# Side-chain substitutions in a minibinder against a HicA family toxin

The target is a type II toxin-antitoxin system HicA family toxin.

Target sequence: MGKLRPLPQNKVIKILENNGFKLVRLGKHLTFKKSKDHKVLTTFVPHHKEVTVFVIQYIIKQAEKSREEFEI

Starting minibinder: SRMLMNYVRQTRRAFRALKRTGSARDRRRLEEMADGLEVAAANLAQEIDADEAEEGRGGSEAIARRIRATRRLKRRLEAFIRYLRRFIANN

A model of the two together, with the target as the first chain:
């Protein structure tokens, strides 16, 4: 199992978009949402060139994705 | 949440570093960490929303206690973030 590393914001955004998330709000942070049959998944990306491991861990949890998609 | 508590501890270290050095580098680091705490607060808000929806479908004392505990944690975190933002703005 590889170790999570900080990622460029644009790479995190691309991963989310490739997984069906859409940007729905610009605010203190970017808000991404994905509709499922019975729920809406929501996740947040800060306005920084680089997204920390801490934030990526939340994104993995909220997007219901495997950690491997964020490992390089 | 072990991950959040560990990150809060790291944030306190970054706060002490900025107090010691006053450097632009340490200011930017603390700003980045405060932004991370904002994401954590947004996630707690979502946890509350989800638990409230479950409570409405036939809640329990356990769900109610979880909602109250999560609200308390979110308020504490938001207060910590406001304190950090004010300190950063003044230093």
């Amino acid at each position: 199992m590889g170790k999570l590393r900080p990622l460029p914001q644009n790479k995190v955004i691309k991963i989310l978009e490739n997984n069906g998330f859409k940007l729905v709000r610009l605010g203190k942070h970017l808000t991404f949402k994905k509709s499922k049959d019975h729920k809406v998944l929501t996740t947040f990306v800060p306005h920084h060139k680089e997204v920390t491991v801490f934030v990526i861990q939340y994104i993995i949890k909220q997007a219901e994705k495997s950690r491997e998609e964020f490992e390089i | 949440s072990r991950m959040l508590m560990n990150y809060v501890r790291q944030t306190r270290r970054a706060f002490r570093a900025l107090k010691r050095t006053g450097s632009a580098r340490d200011r930017r680091r603390l700003e980045e960490m405060a932004d991370g705490l904002e994401v954590a607060a947004a996630n707690l808000a979502q946890e509350i929303d989800a638990d409230e929806a479950e409570e409405g479908r036939g809640g329990s004392e356990a769900i109610a206690r979880r909602i109250r505990a999560t609200r308390r944690l979110k308020r504490r975190l938001e207060a910590f973030i406001r304190y950090l933002r004010r300190f950063i703005a003044n230093n």

All structures here, and all judgments of whether a substitution strengthens, weakens or maintains binding, are computed rather than measured.

## Contacts from target Phe54 to His48

The first round, Met3Glu + Asp35Leu in the binder, is neutral in the calculation. Met3 lies against target Phe54, Gln57 and Tyr58, whereas Glu3 only grazes Phe54. Leu35 still meets target His48 but cannot make the aspartate's hydrogen bond, and binder Glu38 trades its salt bridge to target Lys28 for simple contact. These losses appear tolerable, but the starting sequence remains the working design.

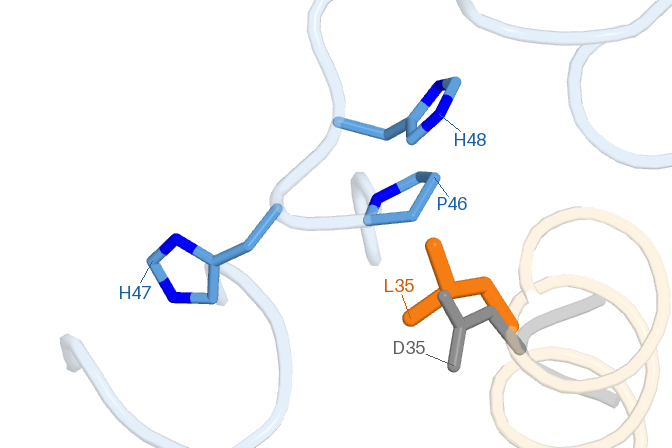
Asp35Leu near target Pro46, His47 and His48, with the old side chain gray, the new one orange and target residues blue. The close-ups each come from a single predicted structure, whose polar contacts are dashed; only those that persist from model to model count as bonds in the text.

## The target's Lys61 and Lys28

Asn43Asp is strongly favored by the calculation. Like the asparagine, Asp43 touches target Tyr58 and hydrogen-bonds to target Gln62, but its negative charge adds a salt bridge to target Lys61. Gaining that pairing with almost no change in shape probably outweighs the hydrogen bond lost between binder Gln46 and target Gln62. Asp43 enters the working design.

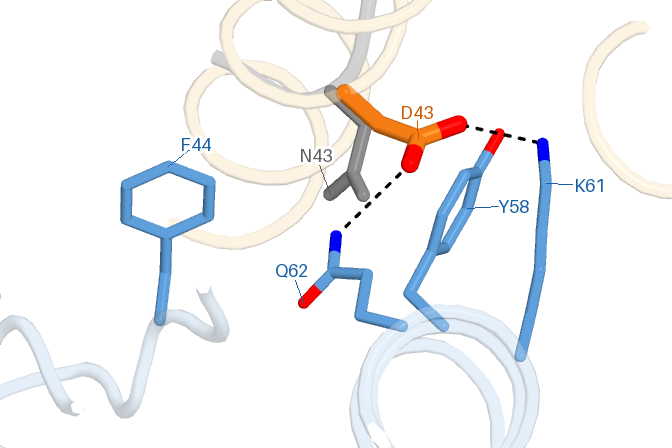
Asn43Asp among target Phe44, Tyr58, Lys61 and Gln62.

With Glu38Val + Asp43Asn, the design is strongly disfavored. Val38 only brushes target Lys28 and His29, giving up the salt bridge to the lysine, while Asn43 keeps the hydrogen bond to target Gln62 but loses the bridge to target Lys61. Undoing the previous round could explain much of the drop, so the valine's share is uncertain.

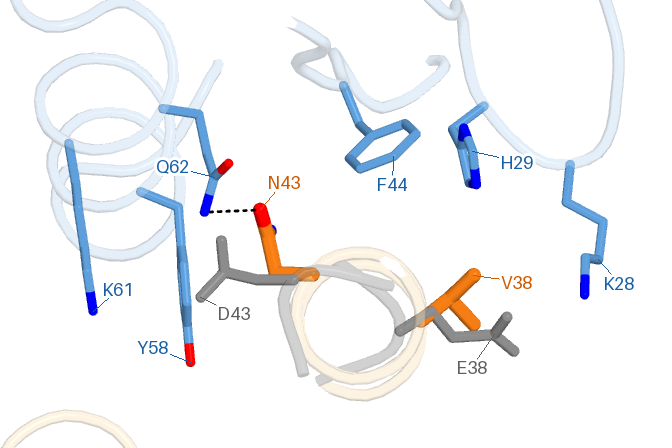
Glu38Val + Asp43Asn with target Lys28, His29, Tyr58, Lys61 and Gln62.

At the same positions, Glu38Asp + Asp43Leu is heavily disfavored by the calculation. The variant has no reliably predicted placement on the target, so its contacts cannot be read. Plausibly, the shorter Asp38 reaches target Lys28 less easily, and uncharged Leu43 offers target Lys61 no partner.

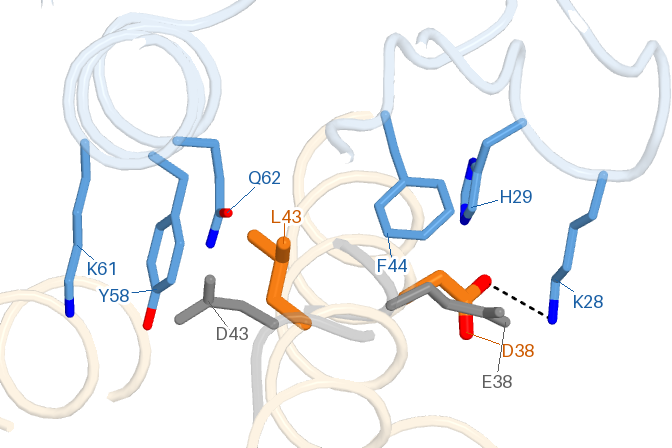
Glu38Asp + Asp43Leu shown with target Lys28, His29, Tyr58 and Lys61.

## Along the binder's second helix

Ala40Met on its own is strongly disfavored. The alanine's methyl group sits against target Phe54 and Tyr58, and with methionine there, no dependable complex emerges. The likely reason is too little room beside the two rings for a longer side chain.

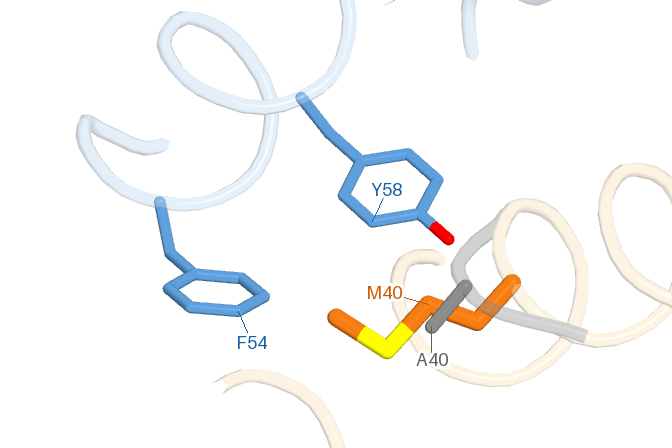
Ala40Met beside target Phe54 and Tyr58.

Glu55Leu leaves the calculation essentially indifferent. Neither side chain makes lasting contact with the target, which probably explains why exchanging a charge for a hydrophobic group matters so little. The working design keeps Glu55.

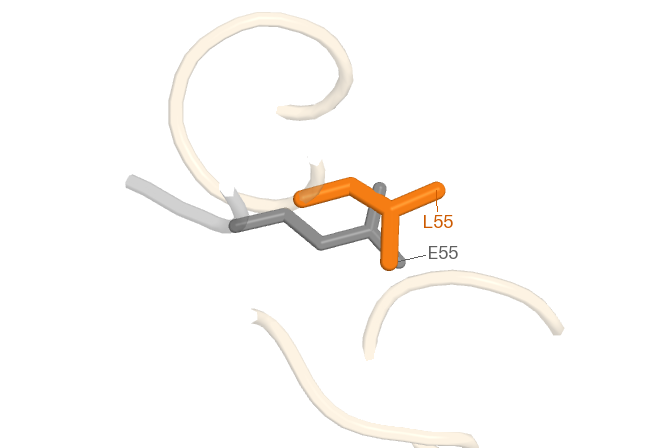
Glu55Leu, with no target residue near enough to draw.

The next round, Asp43Glu + Gln46Tyr, is sharply disfavored. In the working design, Asp43 pairs with target Lys61, while Gln46 rests on target Thr42 and Phe44 and hydrogen-bonds to the threonine's backbone and side chain. The variant cannot be placed with confidence. Glutamate preserves the charge, so its extra length, the tyrosine's bulk or both may be responsible.

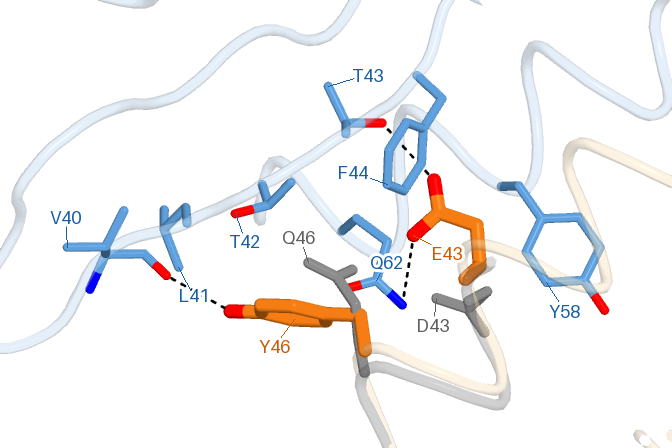
Asp43Glu + Gln46Tyr with target Thr42, Phe44, Tyr58 and Gln62.

## Around target His48 and Phe44

Phe15Ala + Glu32Ile is favored by the calculation. Glu32 hardly reaches target His48, whereas Ile32 settles against it, although binder Gln46 loses its hydrogen bond to the side chain of target Thr42. Binder position 15, in the first helix, has no persistent target contact before or after. Nonpolar contact with the histidine ring is a plausible source of the gain, but neither substitution is tested alone. Both join the working design.

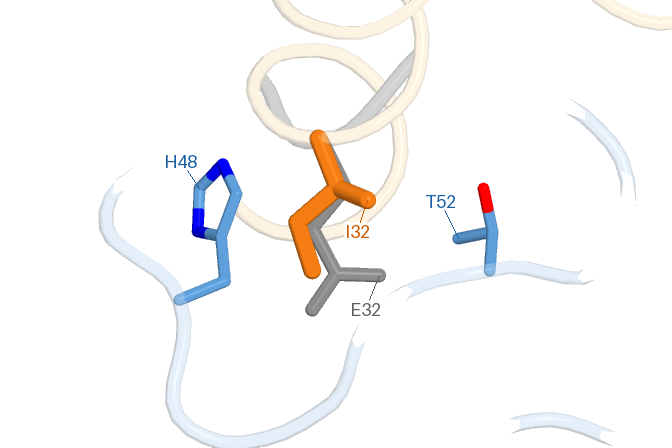
Glu32Ile near target His48 and Thr52.

Glu38Gln + Val39Tyr comes out strongly disfavored. Gln38 loses the salt bridge to target Lys28. Val39 nestles among target Phe44, Pro46, Val55 and Tyr58; the tyrosine gains a hydrogen bond to the Phe44 backbone but leaves Pro46. Binder Ala42 also parts from target Phe44, and binder Gln46 loses its bond to the target's Thr42 backbone, suggesting that the large ring displaces this stretch of helix.

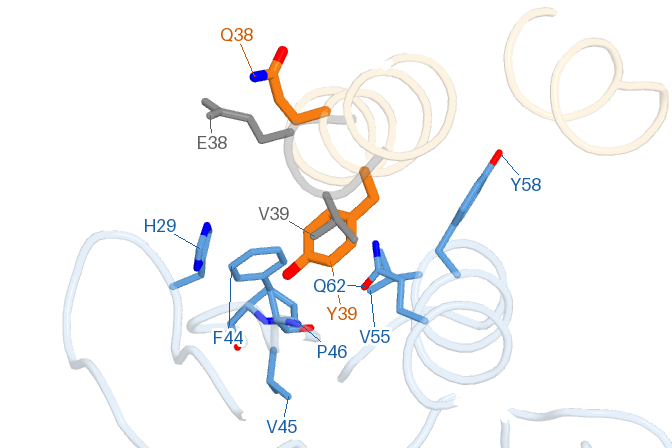
Glu38Gln + Val39Tyr with target His29, Phe44, Pro46, Val55 and Tyr58.

## The target's aromatic side chains and their surroundings

For Met3Ala + Gln10Arg, the calculation shows no clear preference. Ala3 keeps only a glancing contact with target Phe54, giving up the methionine's contacts with target Gln57 and Tyr58. Neither Gln10 nor Arg10 engages the target steadily. As in the first round, Met3 seems dispensable despite its contacts, though it stays in the working design.

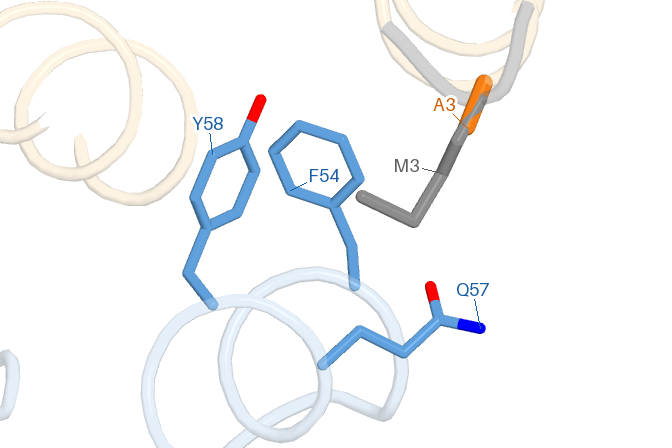
Met3Ala opposite target Phe54, Gln57 and Tyr58.

Arg28Pro + Ala40Glu is heavily disfavored by the calculation. Beforehand, Arg28 hydrogen-bonds to target His48 and Ala40 fits against target Phe54 and Tyr58; afterward, no trustworthy arrangement is predicted. Proline can disrupt a helix, and glutamate brings bulk and charge to an apparently tight aromatic site, so either could account for the result.

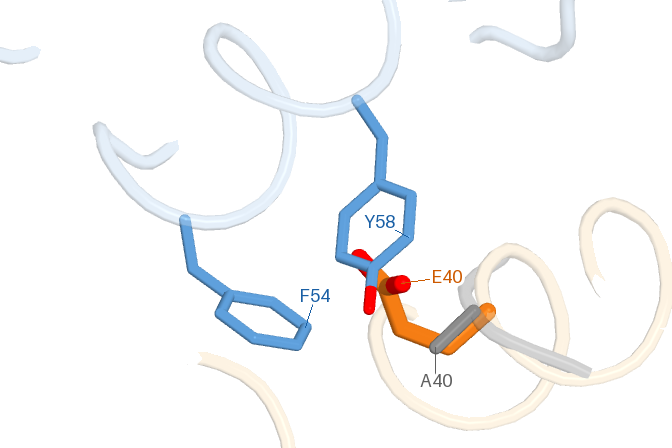
Ala40Glu beside target Phe54 and Tyr58, with the variant overlaid on the earlier design's pose.

Leu4Phe + Glu47Asp is neither favored nor disfavored. Leu4 skims target Phe54 and Tyr58, and Phe4 makes fuller contact with the former. Asp47 preserves the glutamate's salt bridge to target Lys61, and binder Val39 now touches target His29. The added contacts bring no evident benefit, and the pair is set aside.

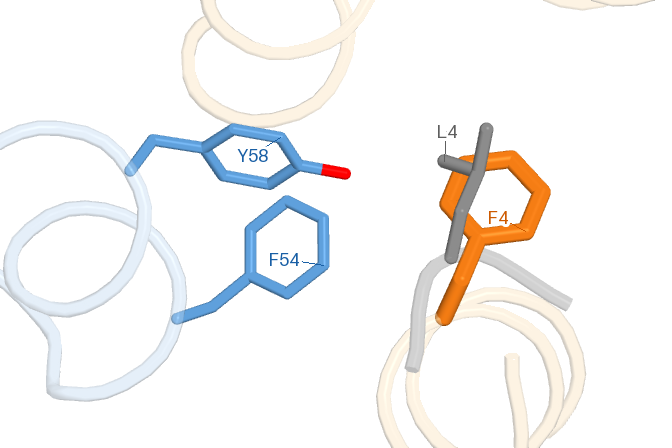
Leu4Phe next to target Phe54 and Tyr58.

Ala42Leu + Gln46Asn also makes little difference to the calculation. Leu42 meets target Phe44 as the alanine does, while the shorter Asn46 leaves that ring but still bonds to the target's Thr42 backbone. Binder Glu38 gains a hydrogen bond to target His29, and binder Val39 loses touch with target Pro46 and Tyr58. Gains and losses may cancel, and the working design stands.

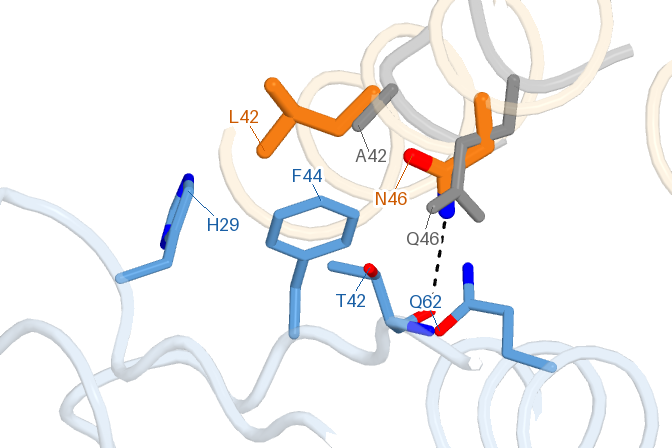
Ala42Leu + Gln46Asn with target His29, Thr42, Phe44 and Gln62.

Given Tyr7Phe + Ala40Tyr, the calculation strongly disfavors the design. Both new side chains keep the old partners: target Phe54 for Phe7, and target Phe54 and Tyr58 for Tyr40. Nearby, however, binder Val39 shifts from target Val55 and Tyr58 to His29, and binder Asp43 loses its salt bridge to target Lys61 while gaining a hydrogen bond to Tyr58. Crowding at position 40 would fit both this rearrangement and the methionine result.

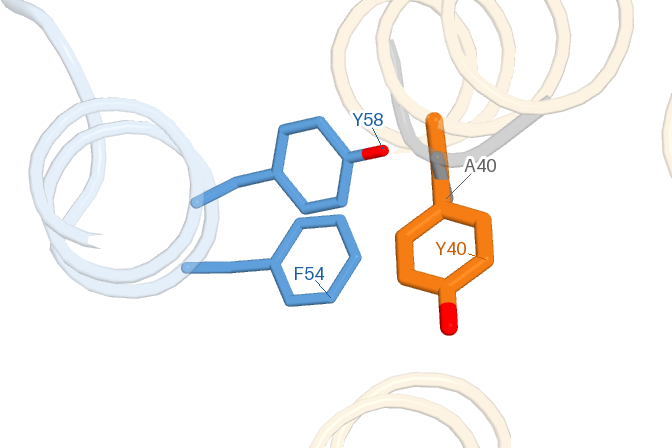
Ala40Tyr against target Phe54 and Tyr58.

## The target's loops and the surface by Val55

Ile32His is neutral in the calculation. Histidine lies against target His48 as isoleucine does, suggesting that either side chain can supply this contact. Binder Leu4 gains contact with target Phe54, while binder Val39 loses target Pro46 and Val55. Ile32 is retained.

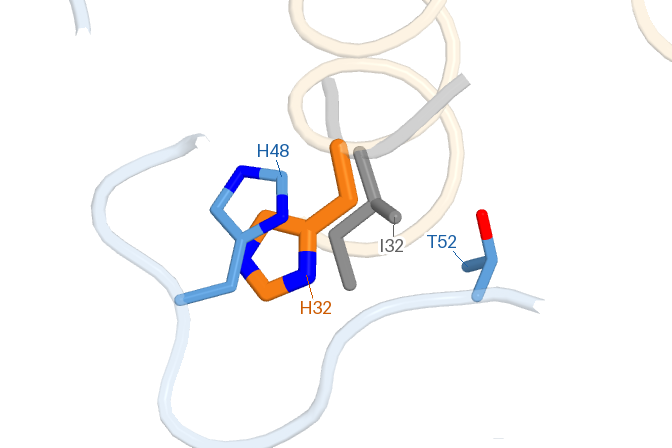
Ile32His near target His48 and Thr52.

Tyr7Met + Glu38Ser is disfavored by the calculation. Met7 maintains the tyrosine's contact with target Phe54, but Ser38 loses the salt bridge to target Lys28 and only grazes target His29. New contacts from binder Val39 to target His29 and binder Gln46 to target Thr42 do not compensate. The missing charge pair is the likelier cause, although this round does not isolate it.

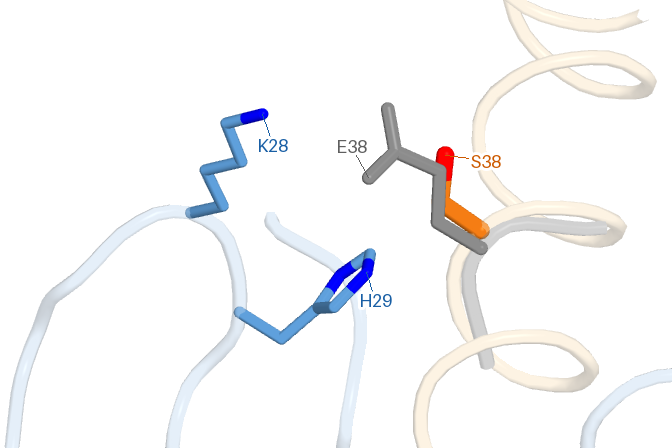
Glu38Ser facing target Lys28 and His29.

With Gly36Asp + Gln46Asn, predicted binding is about unchanged. Gly36 scarcely meets target Phe54 and Val55, whereas Asp36 rests against both and hydrogen-bonds to target Thr52. Asn46 touches target Thr42 and Phe44 but lacks the glutamine's bond to the threonine backbone. One hydrogen bond may offset the other, and neither substitution is kept.

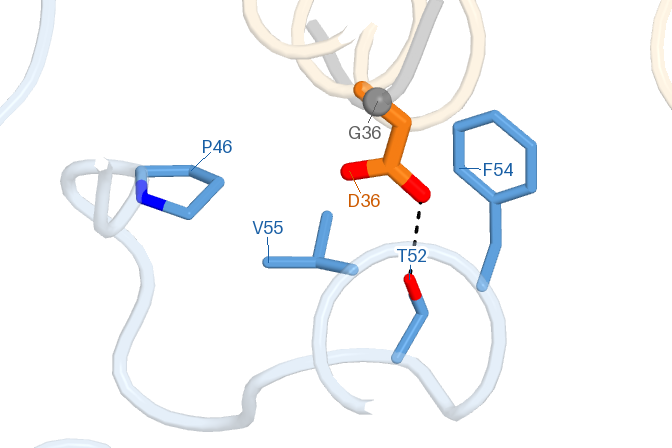
Gly36Asp among target Pro46, Thr52, Phe54 and Val55.

Val39Ile + Ala42Leu is favored by the calculation. Ile39 keeps the valine's contacts with target Phe44, Pro46 and Val55 and exchanges target Tyr58 for His29. Leu42 stays on target Phe44, and binder Glu38 adds a hydrogen bond to target His29. Modestly larger hydrophobic side chains may fill this surface better. Leu42 and the same hydrogen bond also appear in a neutral round, which hints at a role for Ile39, but Asn46 confounds that comparison. Both substitutions are carried forward.

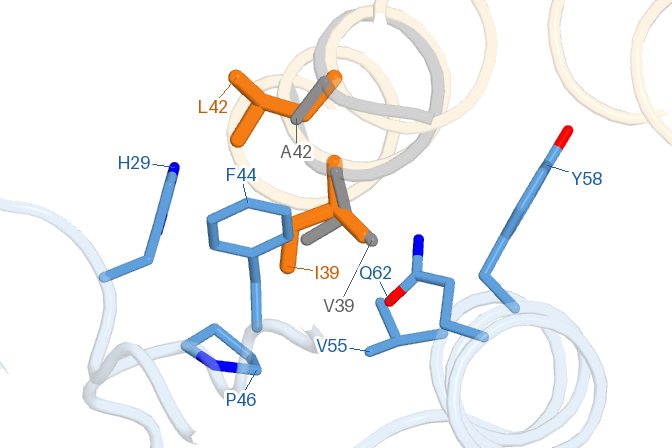
Val39Ile + Ala42Leu with target His29, Phe44, Pro46, Val55 and Tyr58.

## The whole interface

The best design of the series carries Phe15Ala + Glu32Ile + Val39Ile + Ala42Leu + Asn43Asp. The calculation strongly favors it over the start and predicts its interface with confidence, although binder Arg85 lies close to the like-charged target Lys28.

Final sequence: SRMLMNYVRQTRRAARALKRTGSARDRRRLEIMADGLEIAALDLAQEIDADEAEEGRGGSEAIARRIRATRRLKRRLEAFIRYLRRFIANN

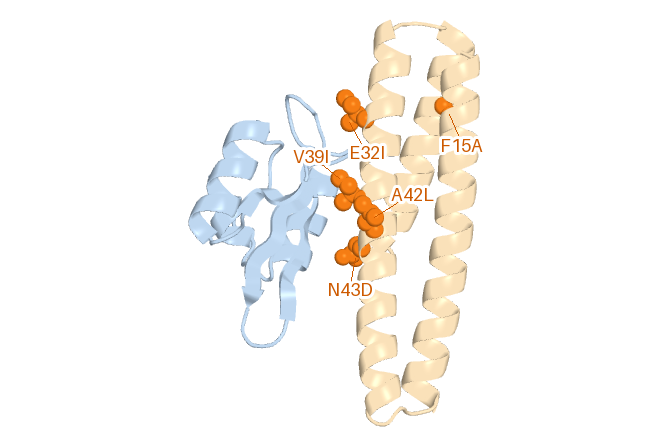
The final complex, with the target pale blue, the binder pale orange and side chains that differ from the start as orange spheres.

Against this target, the predictions favor an interface carried by the binder's second helix, with a compact hydrophobic center flanked by acidic side chains. The clearest preferences are aspartate at position 43, paired with target Lys61, and a small alanine at 40, against target Phe54 and Tyr58. Glutamate at 38 appears to suit target Lys28, though it is never replaced alone. Isoleucine at 39 and leucine at 42 are favored together around target Phe44, and isoleucine or histidine at 32 serves beside target His48. At 46, glutamine or asparagine appears acceptable next to target Thr42, while binder positions 3, 4 and 55 seem permissive.

The predictions argue against enlarging position 40 or giving up the acids at 38 and 43, and even preserving their charge may not suffice if their length changes. Tyrosine at 39 or 46 and proline at 28 also warrant caution, since each appears only in a strongly disfavored pair.